User: A phenylalanine stands out from a helix, amid charged side chains, at this site on aminopyrimidine aminohydrolase from a Chloroflexota bacterium.

Target: MIDLALRPSARLKNASEPILAAILEHPFLRELVDGSLPRAVFREYVKQDWLYLEEFLRTTALIATKSHDAVMMKTLLKRTEFLVSMEHHFHHKHAAELGVDFARPSWEMNSANYAYTRHMLYAAASGTIVEALGALLPCPCVYIHVGDVLYRGPRPRDPMYAEWIEFYGPGPLAERTRELEEIFDELASRASPDELARAERNYLISARYEWMFWDAPYRALTWPV

Starting minibinder: MKELNKKEKKEFAKKMIKVAEKIIKESDNEDHKETAREAIEVLKIVRELADEDEIDLEDDEDDPIELRDPDGNIYSFFIMIEKKGIKVWPFSFN

How are mutations to the binder judged?

Expert: Each mutant is compared with the working design, the best so far. Structures and binding changes alike are computed from modelled interfaces, not measured.

User: What does D59S/E66Y/F78L do?

Expert: Binder Asp59 pairs with target Lys74, Glu66 grazes target His89 and Lys93, and Phe78 rests on target Met86, His89 and Pro172. Predicted binding is reduced. Tyr66 lies against His89 and Lys93, but Leu78 leaves His89 and Ser59 trades the salt bridge for a hydrogen bond to target Lys78. Those losses may outweigh the gain.

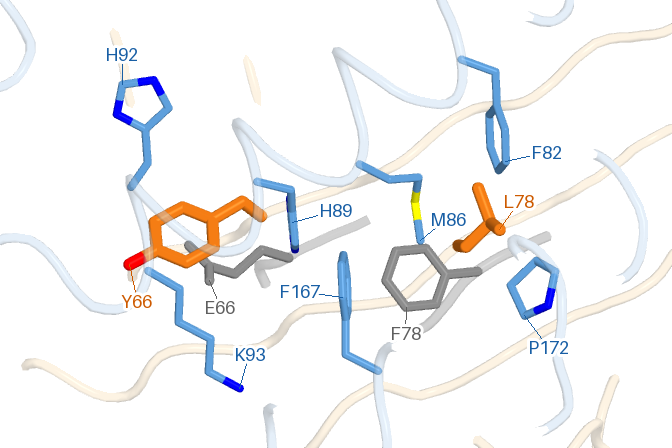
F78L and E66Y, old side chains gray and new orange, with target residues including Met86, His89 and Lys93 in blue. These views use one predicted model apiece and draw its polar contacts as dashes; the description keeps to bonds found in a majority of the models.

User: And D60E/F78M?

Expert: Along with Phe78, this changes binder Asp60, which forms a salt bridge with target Arg79 and a backbone hydrogen bond to target Lys78. The pair is expected to hurt badly. The binder cannot be placed reliably, so contacts offer no explanation.

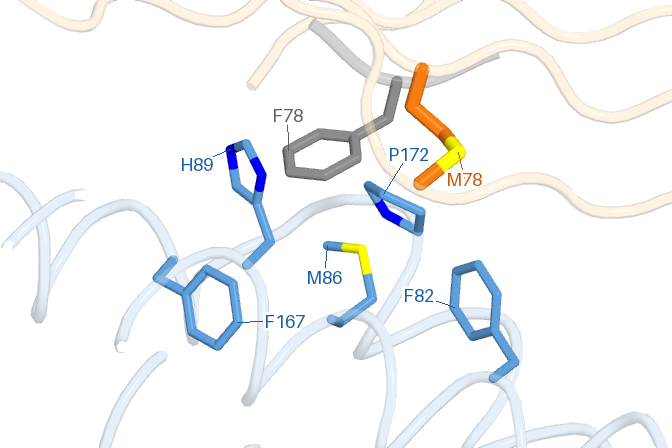
F78M beside target Met86, His89 and Pro172.

User: What about M80T/F91T?

Expert: Binder Met80 touches target Phe82, Pro172 and Arg176, while binder Phe91 covers target Glu166 and Phe167. Predicted binding falls sharply. The arrangement is uncertain, but threonines may be too short to cover these patches.

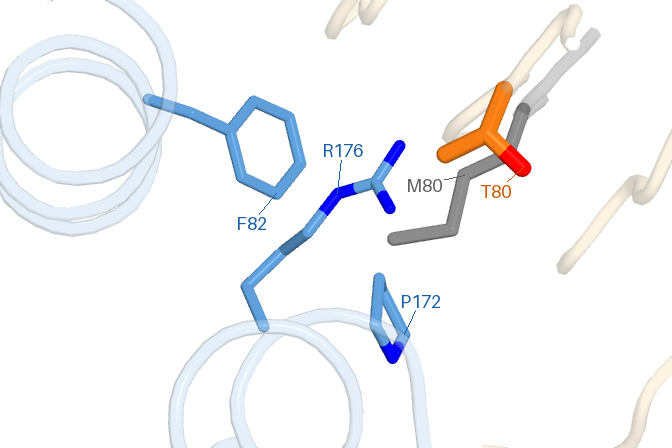
M80T near target Phe82, Pro172 and Arg176.

User: How does D60V/E82I/K84L fare?

Expert: Binder Asp60 and Glu82 pair with target Arg79 and Arg176 respectively; binder Lys84 has no lasting contact. Predicted binding is greatly reduced. No dependable complex emerges, though depriving both arginines of an acidic partner is a plausible cause.

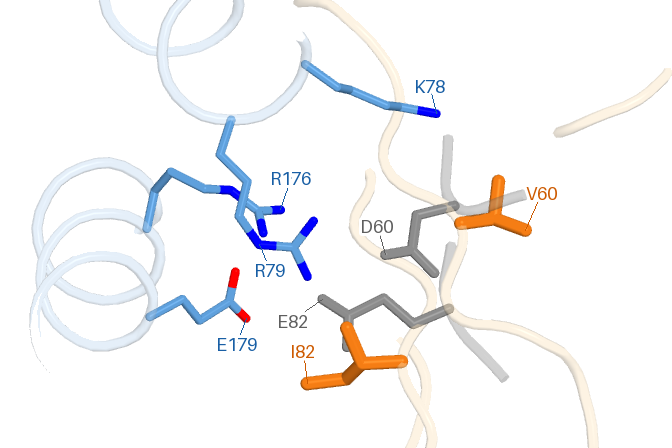
D60V and E82I with target Lys78, Arg79, Arg176 and Glu179.

User: What happens with E66P/E82N?

Expert: Binder Glu66 skims target His89 and Lys93, and binder Glu82 bridges to target Arg176, close to the acidic Glu179. This mutant is expected to hurt. Pro66 meets His89, but Asn82 holds nothing. The lost bridge could be responsible, as could proline disturbing a strand.

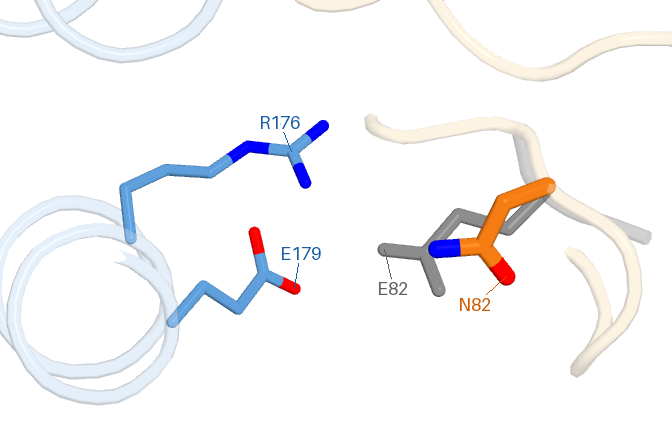
E82N beside target Arg176 and Glu179.

User: And D60Q/N94R?

Expert: Binder Asp60 holds target Lys78 and Arg79, while binder Asn94 brushes target Lys93 and Glu163. Predicted binding drops steeply. Gln60 loses the Arg79 bridge, binder Asp59 loses its own, and binder Phe78 shifts off target Met86 and His89. The acidic loop may help position the whole sheet.

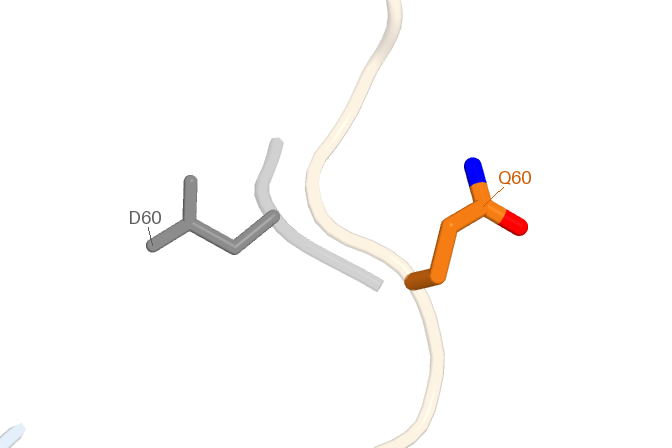
D60Q, with the old binder laid onto the new pose.

User: What does M80F/K87F/F91V do?

Expert: Binder Met80 sits against target Phe82, Pro172 and Arg176, Lys87 pairs with target Glu175, and Phe91 covers target Glu166 and Phe167. The combination is expected to hurt greatly. Without a trustworthy structure, the cost cannot be assigned to any one mutation.

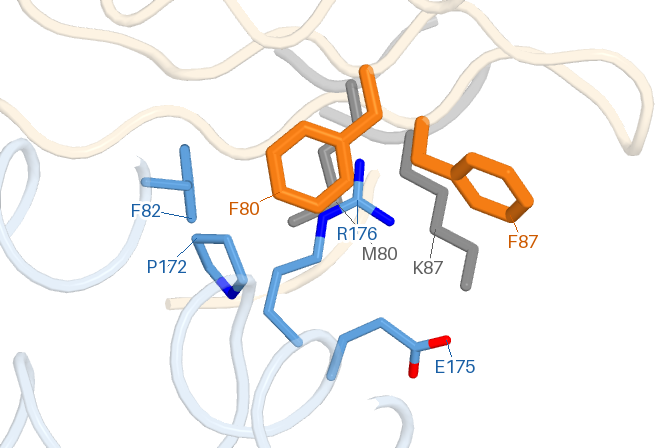
M80F and K87F with target Phe82, Pro172, Glu175 and Arg176.

User: How about E3Q/K87S/N94W?

Expert: Binder Glu3 lies near the like-charged target Glu175, which binder Lys87 bridges; Asn94 only brushes the target. Predicted binding is reduced. None of the replacements makes a lasting contact, so easing the repulsion apparently fails to repay the lost bridge.

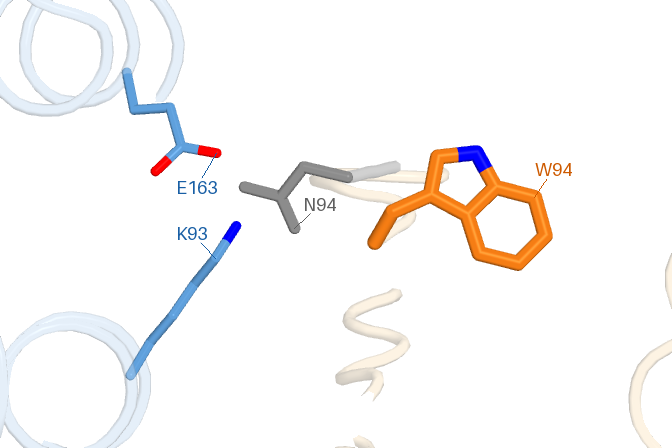
N94W near target Lys93 and Glu163.

User: And M1L/K2R?

Expert: Binder Met1 lies on target Phe167 and Pro172, its backbone bonding to Glu166 and Pro170; binder Lys2 is free. The pair is expected to hurt. Leu1 retains backbone bonds but misses Phe167, and binder Ser92 loses its bond to target Glu163. Methionine's longer reach may matter.

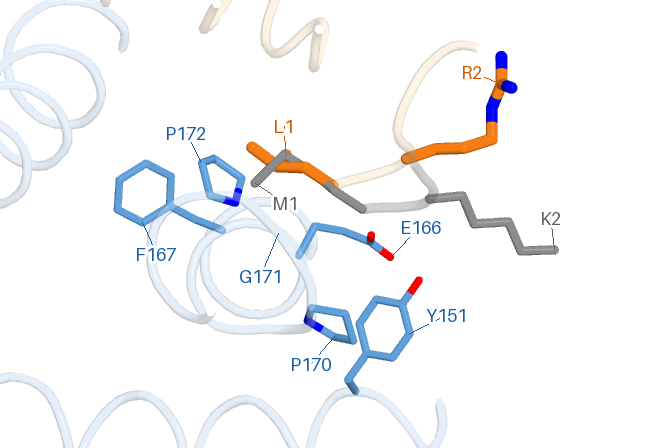
M1L and K2R beside target Glu166, Phe167, Pro170 and Pro172.

User: What about K14E/M80F?

Expert: Binder Lys14, on the first helix, has no steady target partner, and Met80, on the second strand, touches target Phe82, Pro172 and Arg176. Predicted binding is improved, and this becomes the working design. Phe80 keeps those neighbours and adds target Glu175, while binder Asp62 gains a bridge to target Arg79. The ring probably fills this patch better, although K14E is not separated from it. If so, the earlier M80F mutant suffers from its companion mutations.

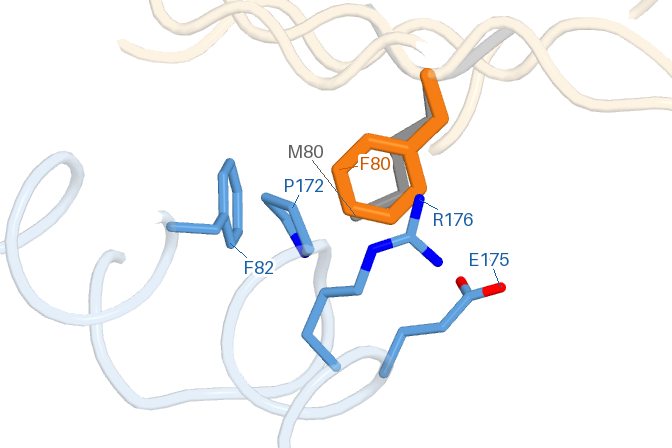
M80F among target Phe82, Pro172, Glu175 and Arg176.

User: How does D60Y/S92D fare?

Expert: Binder Asp60 holds target Lys78 and Arg79, and binder Ser92 hydrogen-bonds to target Lys93 and Glu163. Predicted binding is much reduced. Both new residues disengage, and binder Asp59 and Met1 lose contacts too. Every mutant replacing Asp60 fares poorly, suggesting its short acidic side chain matters, though it never changes alone.

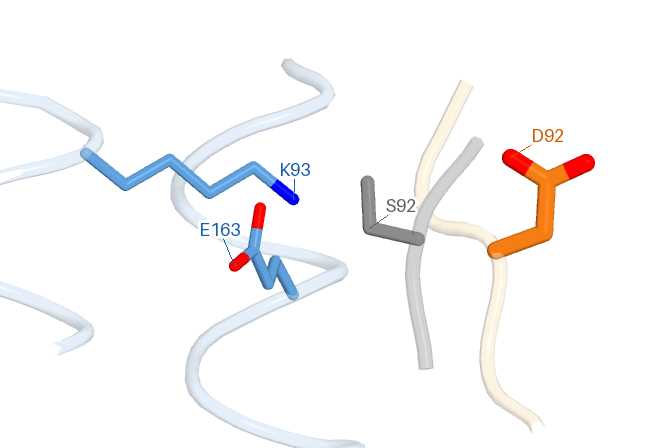
S92D near target Lys93 and Glu163.

User: And E66M/S92N?

Expert: Binder Glu66, on the first strand, grazes target His89 and Lys93, and Ser92 bonds to target Lys93 and Glu163. This pair is expected to help and is carried forward. Met66 settles against His89 and Lys93, while Asn92 has no steady contact. Binder Arg68 now bonds to the backbone of target His92, and the Phe91 backbone to Lys93. A flexible nonpolar chain likely suits the histidine ring and lysine's hydrocarbon stem. Tyr66 reaches them too, so that mutant's other changes may mask a benefit.

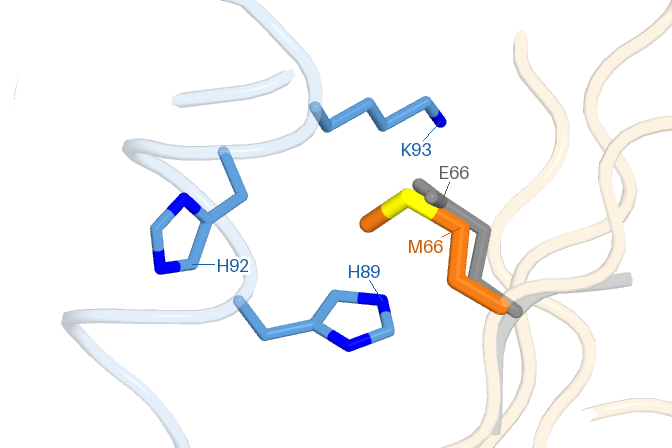
E66M beside target His89, His92 and Lys93.

User: What does S76T/F91W do?

Expert: Binder Ser76 hydrogen-bonds to target His89 and touches Lys93; binder Phe91 lies on target Glu163, Glu166 and Phe167. Predicted binding is reduced. Thr76 loses the hydrogen bond, Trp91 exchanges Glu166 for target Phe90 and Lys93, and binder Phe78 leaves His89. The added bulk may unsettle packing around that histidine.

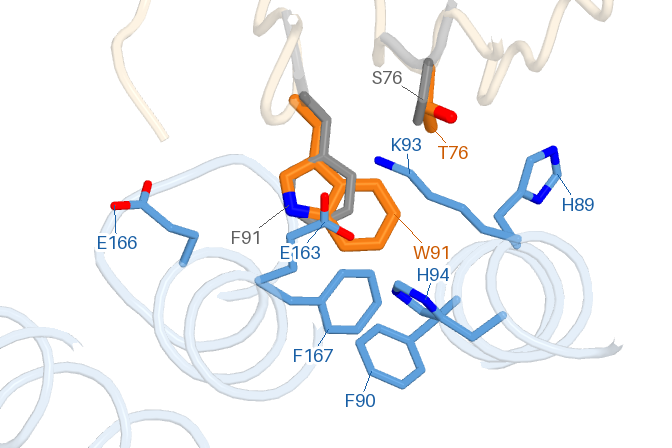
F91W and S76T with target His89, Phe90, Lys93 and Phe167.

User: What about L49M/P64V/F93M?

Expert: Binder Leu49 has no steady target contact, Pro64 touches target His89, and binder Phe93 rests on target Glu163 and Glu166. Predicted binding improves, and all three join the working design. Val64 spans target Phe82, Ser85, Met86 and His89, while neither methionine engages. Valine, which suits strands and here covers more of the target helix, is the likeliest contributor, though it is not isolated.

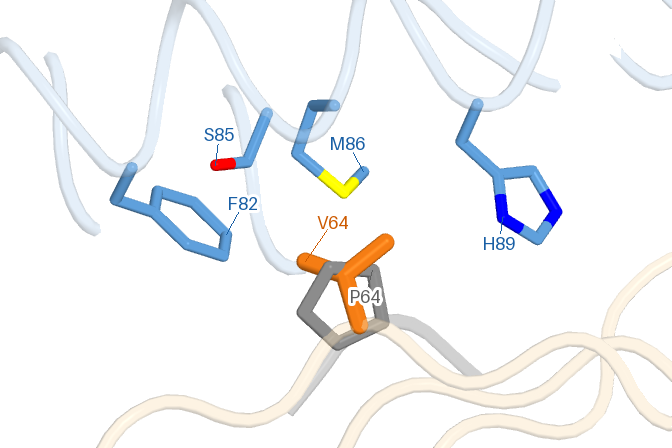
P64V against target Phe82, Ser85, Met86 and His89.

User: And V64Y/F80W/N92D?

Expert: Binder Val64 and Phe80 occupy their patches around target Phe82, and Asn92, in the current working design, bonds to target Lys93 and Glu163. This mutant is expected to hurt considerably. Tyr64 keeps only His89, Trp80 finds no new partners, and Asp92 loses its bonds. The rings may be too large, and Glu163 may repel the aspartate.

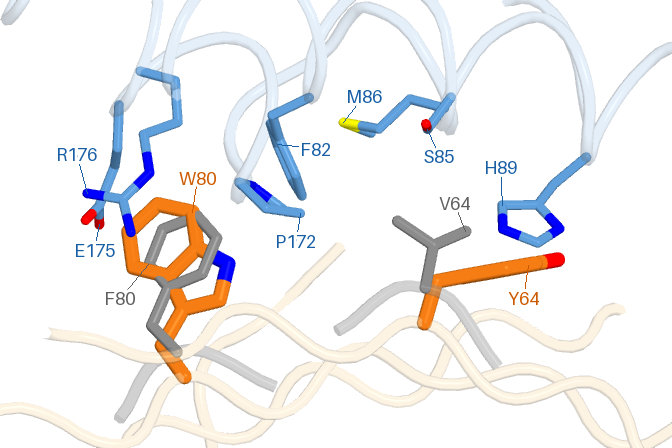
F80W and V64Y with target Phe82, His89, Pro172 and Arg176.

User: How does R68N/F91Y fare?

Expert: Binder Arg68 reaches the backbone of target His92, and Phe91 covers target Glu163, Glu166 and Phe167. Predicted binding declines. Asn68 loses contact, probably being too short. Tyr91 hydrogen-bonds to Glu163 while binder Asn92 lets go of it, so the hydroxyl may merely replace an existing bond.

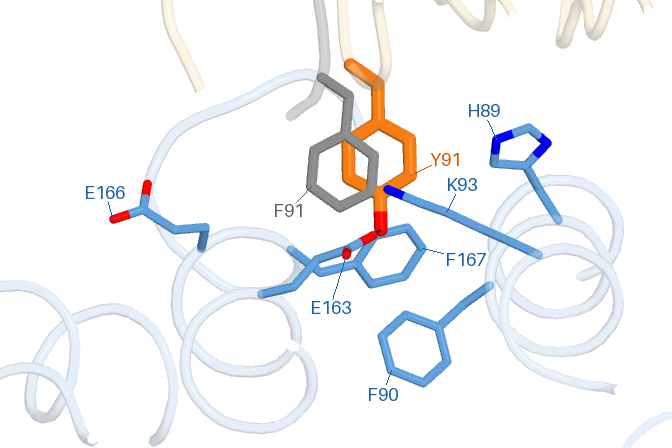
F91Y near target His89, Glu163 and Phe167.

User: What happens with F80M/F91T?

Expert: Binder Phe80 contacts target Phe82, Pro172, Glu175 and Arg176, and Phe91 the patch around target Phe167. The pair is expected to hurt. Met80 keeps the same neighbours, but Thr91 abandons its patch for target His89 and Lys93, and binder Ser76 loses its His89 bond. Less aromatic packing is a likely reason.

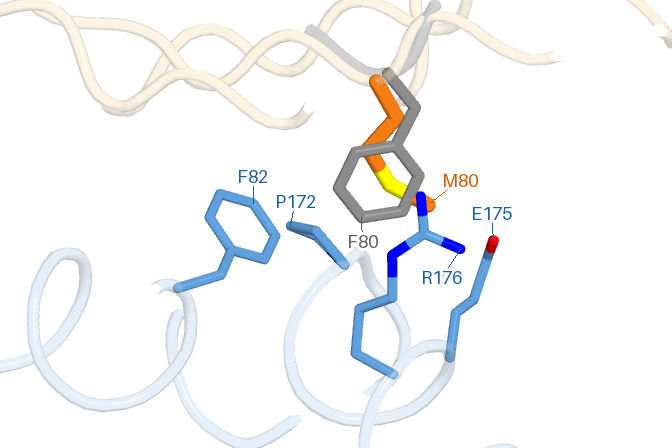
F80M among target Phe82, Pro172, Glu175 and Arg176.

User: Which design comes out best overall?

Expert: The one carrying K14E/L49M/P64V/E66M/M80F/S92N/F93M. Its predicted binding is greatly improved over the start, and its interface is modelled with confidence.

Final design: MKELNKKEKKEFAEKMIKVAEKIIKESDNEDHKETAREAIEVLKIVREMADEDEIDLEDDEDDVIMLRDPDGNIYSFFIFIEKKGIKVWPFNMN

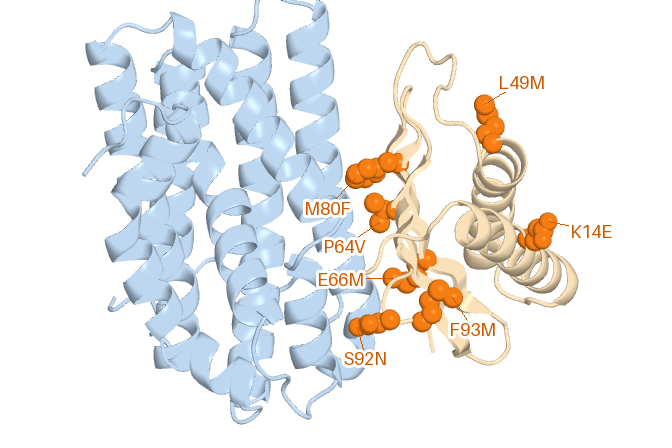
The final complex, target pale blue and binder pale orange, with side chains that differ from the start as orange spheres.

User: So what does this target want from a binder?

Expert: The predictions favor a sheet with a closely fitted nonpolar face. Binder Val64, Met66 and Phe78 cover the target helix from Phe82 to Lys93, binder Phe80 and Trp89 meet target Pro172, and binder Met1 and Phe91 cover target Phe167.

Around that core, they favor complementary polar groups: acids at binder positions 59, 60, 62 and 82 facing target Lys74, Arg79 and Arg176, binder Lys87 facing target Glu175, and hydrogen bonds from binder Ser76, Arg68 and Asn92.

They disfavor replacing binder Asp60 or Phe91, removing salt bridges, shrinking Phe78, and oversized rings at binder positions 64 and 80. Because the mutations come in groups, each single-position preference remains an inference.